A tryptophan on one of the target's strands is the landmark of this site, with a tyrosine and an aspartate close by. The target is the Set1/Ash2 histone methyltransferase complex subunit ASH2 from Echinostomatoidea, possibly a single domain of it, and the binder is a helical miniprotein of 93 residues. All structures and binding outcomes here come from computation, and none has been measured.

Target sequence: MSPRNFSVADFQCSVCYRWFHLDCIAFNIGKSLPFLTAYHFMCKKCNQNGEEMFSRKQANFAVMCQTALANLMWRNNGRLYFSKEKELIPFLEEFWEELTTQPRKGNNLWYPNIHKTLTSSDAFKVVEYEGDLLVCLSNTVSSVYRAFK

Starting binder sequence: SERKREMDELRDSILERIEKILETAEEEVRIDIQFVMAGAAIAVNSDKGNYKAMASPLIHHAYKVVEVLEKAGYPEAAELKRKVDALERVYNQ

Changed residues always belong to the binder, and the partners they touch belong to the target. Both chains have a Phe35.

## Design 1: position 35

This design has tyrosine in place of Phe35, a second-helix residue nestled among the target's Arg4, Phe6, Phe35, Met73, Trp74 and Gly78. The change is expected to make little difference, so the starting design stays. Tyrosine hydrogen-bonds to the backbone of Met73 and Gly78 but leaves Arg4, Phe6 and Phe35, and these effects may cancel.

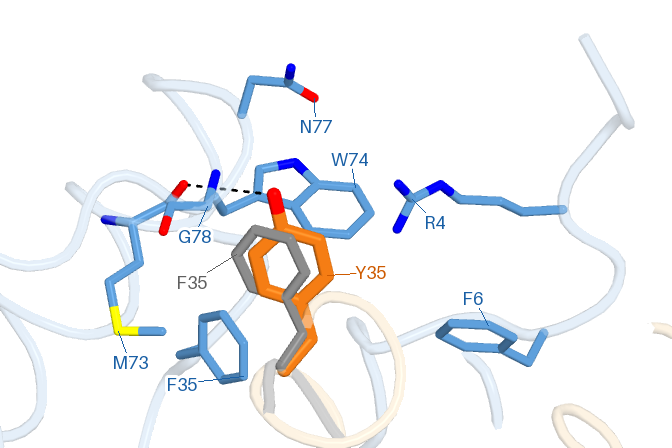
Tyrosine (orange) in place of binder Phe35 (gray), with target residues including Met73, Trp74 and Gly78 in blue. In every panel, a dashed line is a polar contact in that particular model; the discussion ignores those that don't recur across predictions.

## Design 2: position 51

Lysine goes in place of Tyr51, which rests against the target's Phe148 from the third helix. Predicted binding is about the same, and the change is not kept. Lysine finds no lasting partner, which suggests that this particular aromatic contact is dispensable.

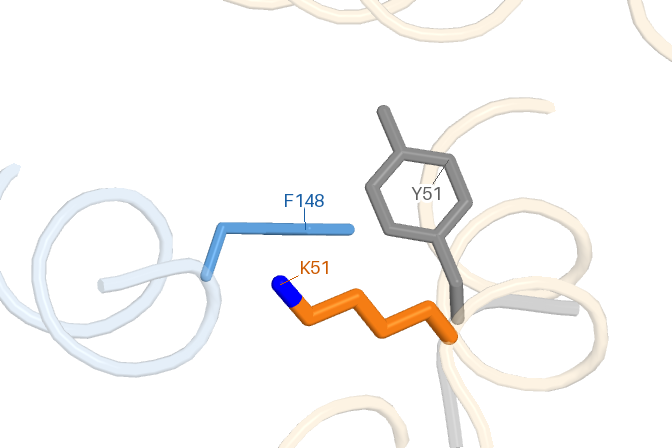
Lysine in place of Tyr51, shown with target Phe148.

## Design 3: positions 17, 60 and 71

The changes are tyrosine in place of Arg17, tyrosine in place of His60 and glutamate in place of Lys71. Arg17, on the first helix, has no stable partner. On the third, His60 hydrogen-bonds to the target's Asp10 and lies against Trp19, while Lys71 touches Asn5.

Together they are expected to help, and all carry forward as the best design so far. Tyr60 keeps the histidine's contacts, settles against Asp10 and adds a hydrogen bond to His21. The binder's Tyr17 has no regular contact, and Glu71 only grazes Met1. The longer reach of Tyr60 is a plausible explanation, but its share is not isolated.

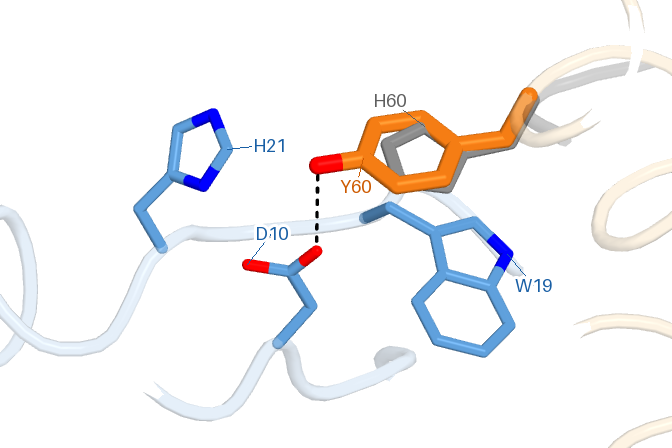
Tyrosine in place of His60, with target Asp10, Trp19 and His21.

## Design 4: position 56

Tryptophan goes in place of Ser56, a third-helix residue that touches the target's Tyr17 and hydrogen-bonds to its backbone and to Trp19. This is expected to hurt badly and is dropped. The new ring touches both aromatics, but the hydrogen bond to Trp19 disappears, as does the contact of binder His61 with Trp19. The space probably suits a small polar side chain.

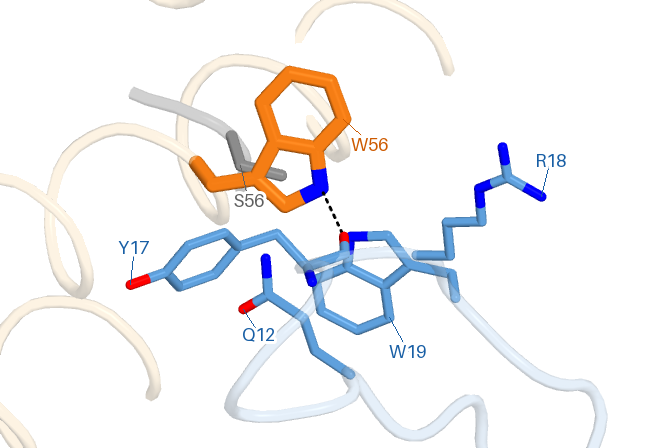
Tryptophan in place of Ser56, with target Gln12, Tyr17, Arg18 and Trp19.

## Design 5: position 45

Here threonine stands in place of Asn45, which hydrogen-bonds from the second helix to the target's Ser143. The change is expected to hurt, so asparagine stays. Threonine merely brushes Val63, Gln66 and Ala147, and its shorter, branched side chain seems unable to reach Ser143.

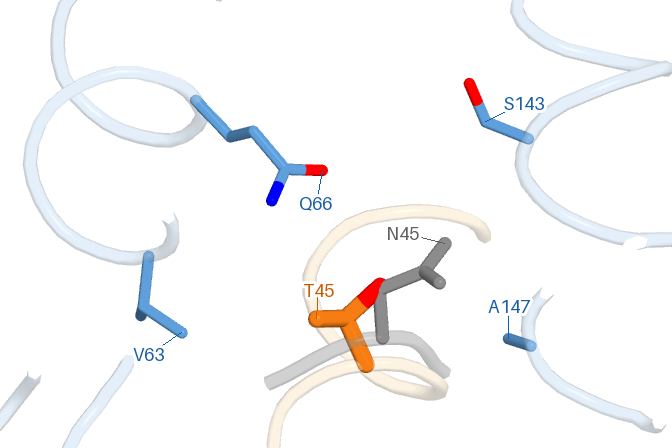
Threonine in place of Asn45, with target Val63, Gln66, Ser143 and Ala147.

## Design 6: positions 12, 46 and 61

This design puts leucine in place of Asp12, tryptophan in place of Ser46 and valine in place of His61, on the first, second and third helices respectively. Asp12 touches the target's Tyr145, Ser46 meets Thr37 and Val63, and His61 leans on Trp19.

The set is expected to hurt severely and is discarded. The binder can no longer be placed reliably on the target, so there are no new contacts to read. Crowding by tryptophan is one possibility, but any of the changes could contribute.

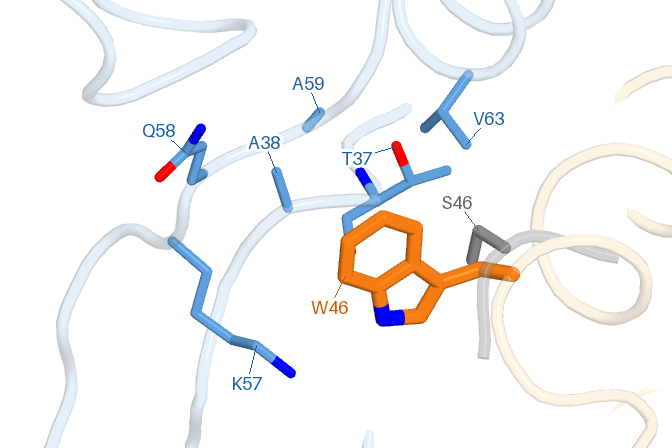
Tryptophan in place of Ser46, with target residues including Thr37 and Val63.

## Design 7: position 35

Glycine goes in place of Phe35, whose ring now touches the target's Arg4, Met73, Trp74, Asn77 and Gly78. Removing the side chain is expected to hurt, and phenylalanine is retained. Glycine makes only faint contact with target Phe35 and Met73, and the salt bridge from binder Asp32 to Arg4 is lost. Since tyrosine is tolerated, this pocket appears to favor an aromatic ring. Glycine may also loosen the helix.

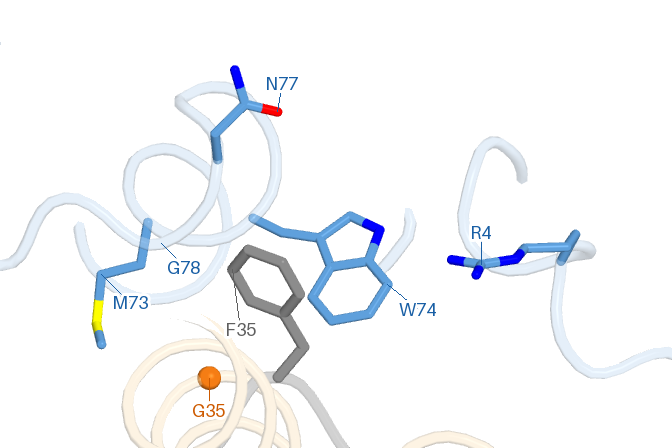
Glycine in place of binder Phe35, with target Arg4, Met73, Trp74, Asn77 and Gly78.

## Design 8: positions 12, 19 and 68

The changes are phenylalanine in place of Asp12, isoleucine in place of Glu19 and phenylalanine in place of Val68. On the first helix, Asp12 touches the target's Tyr145, while Glu19 meets Val141 and hydrogen-bonds to Asn139. Val68, on the third, sits against Pro3.

This combination is expected to hurt greatly and is not kept. Phe12 and Ile19 still touch Tyr145 and Val141, and Phe68 reaches Arg4 and Phe6. However, the Asn139 bond is gone, and binder Lys48 and Tyr51 part from Ala147 and Phe148. Added bulk may shift the binder, though no single change can be blamed.

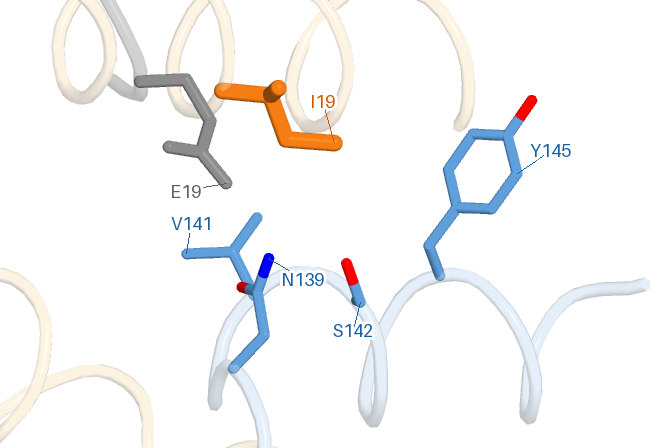
Isoleucine in place of Glu19, with target Asn139, Val141, Ser142 and Tyr145.

## Design 9: position 67

Arginine goes in place of Glu67, a third-helix residue with no consistent target contact. It is expected to help, making this the best design so far. Arg67 forms a backbone hydrogen bond with the target's Asn5. Nearby, binder Asp32 and Val68 regain Phe6, and Lys64 bonds again to the backbone of Ser7. The benefit may come from seating this whole target loop more closely.

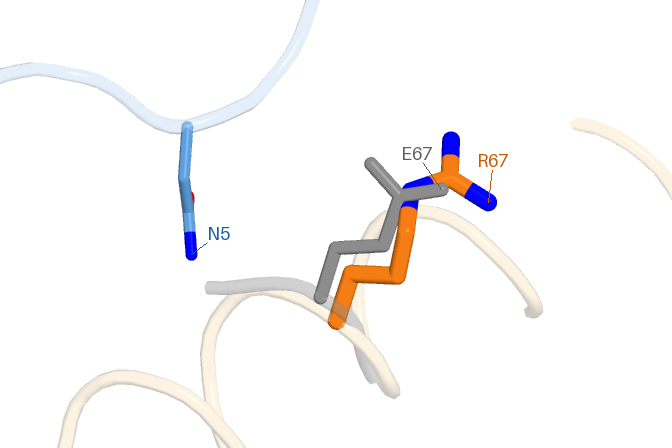
Arginine in place of Glu67, beside target Asn5.

## Design 10: positions 35, 36 and 54

This design has proline in place of Phe35, alanine in place of Val36 and phenylalanine in place of Met54. Binder Phe35 fills the pocket around Met73 and Trp74, Val36 touches Phe6, and Met54 reaches Ala147 and Phe148 from the third helix.

The changes are expected to hurt a great deal, and none is kept. No dependable bound arrangement emerges. Proline removes the aromatic ring and could distort the second helix, but its effect cannot be separated from the others.

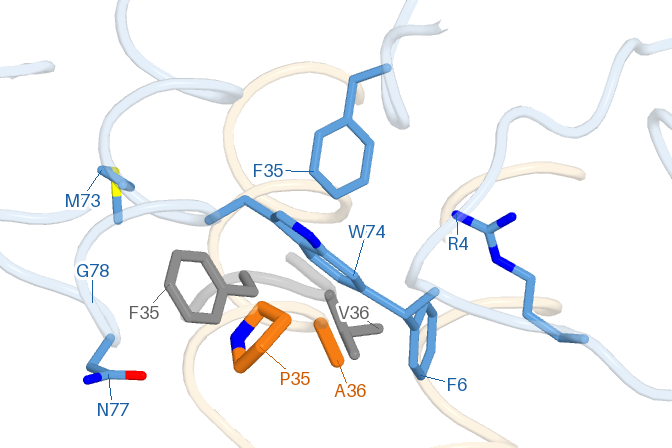
Proline in place of binder Phe35 and alanine in place of Val36, with target residues including Phe6, Met73 and Trp74.

## Design 11: position 68

Glutamine stands in place of Val68, which lies against the target's Phe6. This is expected to hurt, so valine remains. Glutamine hardly meets Phe6, and other contacts lapse, including that of binder Phe35 with Arg4. A compact nonpolar side chain probably suits the Phe6 ring better than a flexible amide does.

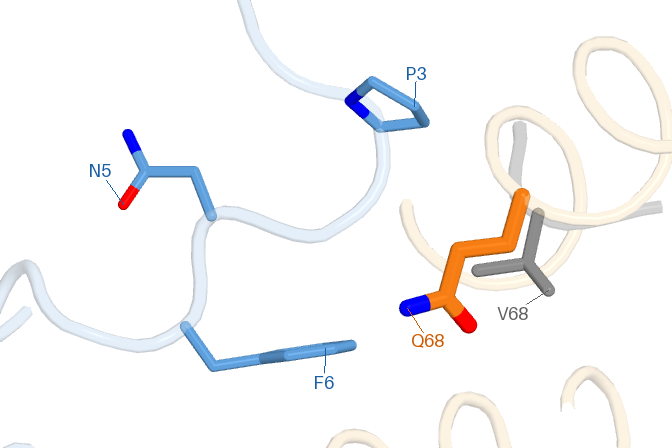
Glutamine in place of Val68, with target Pro3, Asn5 and Phe6.

## Design 12: position 57

Alanine goes in place of Pro57, which touches the target's Gln12 and Trp19 from within the third helix. The change is expected to help and joins the best design so far. Alanine keeps only Trp19. Binder Ala41 and Leu58 gain contact with Thr140 and Phe148, while Val44 leaves Val144 and Ala147, and Ser56 loses its bond to Trp19. These mixed shifts do not explain the gain, which may reflect a more regular helix.

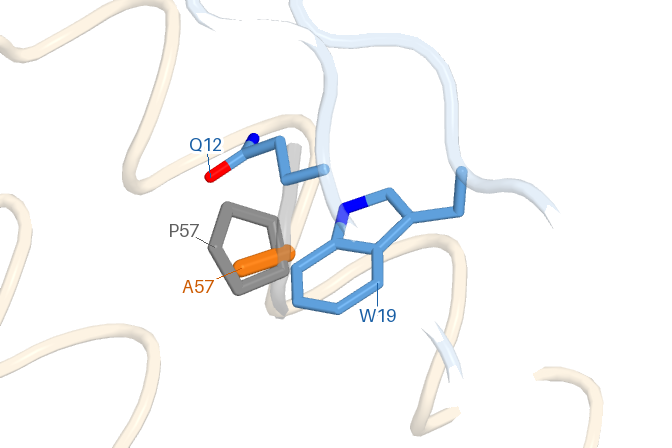
Alanine in place of Pro57, with target Gln12 and Trp19.

## Design 13: position 53

Methionine goes in place of Ala53, a third-helix residue that touches the target's Tyr17 and has a backbone hydrogen bond with Gln12. It is expected neither to help nor to hurt, and alanine stays. Methionine preserves those contacts and extends over Gln12 and Ser14, but covering such polar residues may be worth little.

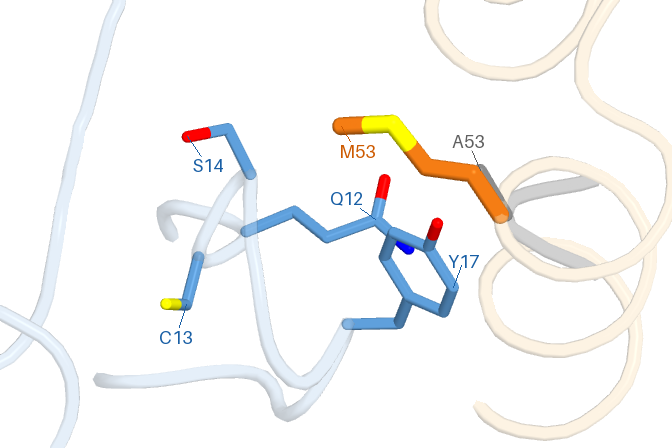
Methionine in place of Ala53, with target Gln12, Cys13, Ser14 and Tyr17.

## Design 14: positions 35, 52 and 64

The changes are tyrosine in place of Phe35, arginine in place of Lys52 and arginine in place of Lys64. Binder Phe35 occupies its pocket by Met73 and Trp74. On the third helix, Lys52 touches the target's Tyr17, while Lys64 meets Phe6, bonds to the Ser7 backbone and forms a salt bridge with Asp10.

No real difference in binding is expected, and the set is left behind. Tyr35 bonds to the Gly78 backbone but gives up Arg4 and Asn77. The arginines keep the lysines' contacts except the Ser7 bond, so similar chemistry seems to do a similar job.

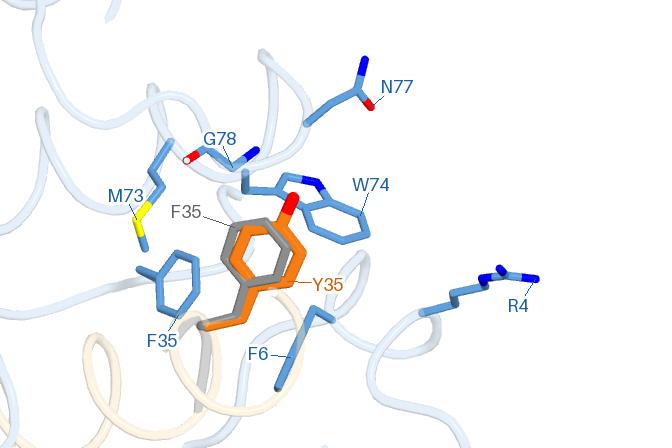
Tyrosine in place of binder Phe35, with target residues including Phe6, Met73, Trp74 and Gly78.

## Design 15: positions 43, 51 and 60

This design puts proline in place of Ala43, arginine in place of Tyr51 and glutamate in place of Tyr60. Ala43 touches the target's Trp19 from the second helix, Tyr51 meets Phe148, and Tyr60 lies against Trp19 and hydrogen-bonds to Asp10.

Together they are expected to hurt sharply and are dropped. Pro43 loses Trp19, Arg51 bonds to the Phe148 backbone, and Glu60 still touches Trp19 but brings a negative charge near Asp10. Charge repulsion and a disturbed helix are both plausible causes, with neither tested alone.

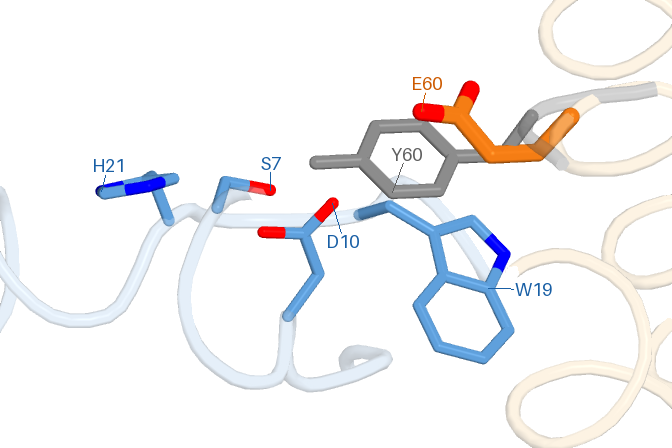
Glutamate in place of Tyr60, with target Ser7, Asp10, Trp19 and His21.

## Design 16: positions 27, 47 and 52

The changes are arginine in place of Glu27, asparagine in place of Asp47 and glutamate in place of Lys52. On the second helix, Glu27 has no lasting partner and Asp47 skims the target's Gln12. Lys52 rests on target Tyr17.

Binding is expected to stay about level, so the best design so far stands. Arg27 grazes Asn77, Asn47 hydrogen-bonds to Gln12, and Glu52 still touches Tyr17. That last contact appears indifferent to charge, although offsetting effects are possible.

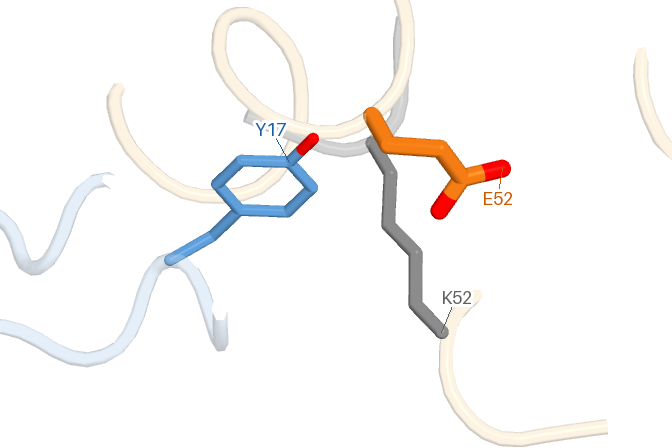
Glutamate in place of Lys52, beside target Tyr17.

## The resulting binder

Design 12 is the best overall and is predicted to bind far better than the start. It carries tyrosine in place of Arg17, alanine in place of Pro57, tyrosine in place of His60, arginine in place of Glu67 and glutamate in place of Lys71.

Final sequence: SERKREMDELRDSILEYIEKILETAEEEVRIDIQFVMAGAAIAVNSDKGNYKAMASALIYHAYKVVRVLEEAGYPEAAELKRKVDALERVYNQ

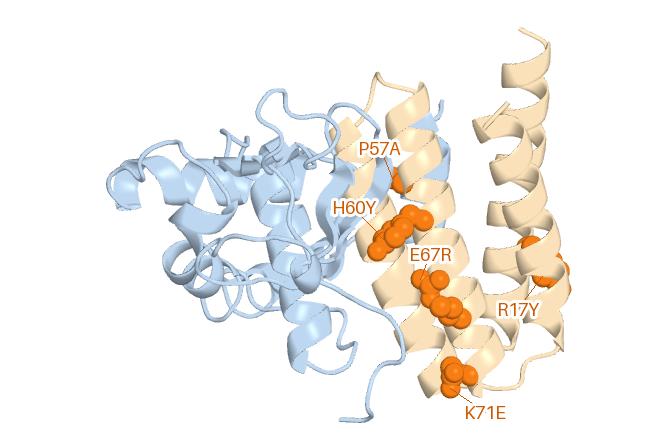
The whole final complex, with the target pale blue, the binder pale orange and side chains that differ from the start as orange spheres.

## What this target wants

Around the target's Trp19, Tyr17 and Asp10, the predictions favor small binder residues at 56 and 57, namely serine and alanine. They also favor tyrosine at 60, though only as part of a combined change. Either lysine or arginine at 64 can pair with Asp10.

The target's pocket at Met73 and Trp74 is best served by phenylalanine or tyrosine at binder position 35, and its loop around Asn5 and Phe6 by arginine at 67 and valine at 68. Along the target helix from Thr140 to Phe148, the models favor asparagine at 45 for its bond to Ser143. Binder Leu15, Met37, Val44, Met54 and Leu58 supply nonpolar contacts there, though none is tested alone. Binder positions 51 to 53 look more tolerant.

The predictions argue against glycine at 35, threonine at 45, tryptophan at 56 and glutamine at 68. Less certainly, because the evidence comes from combined changes, they also discourage proline in the second helix and a negative charge facing the target's Asp10.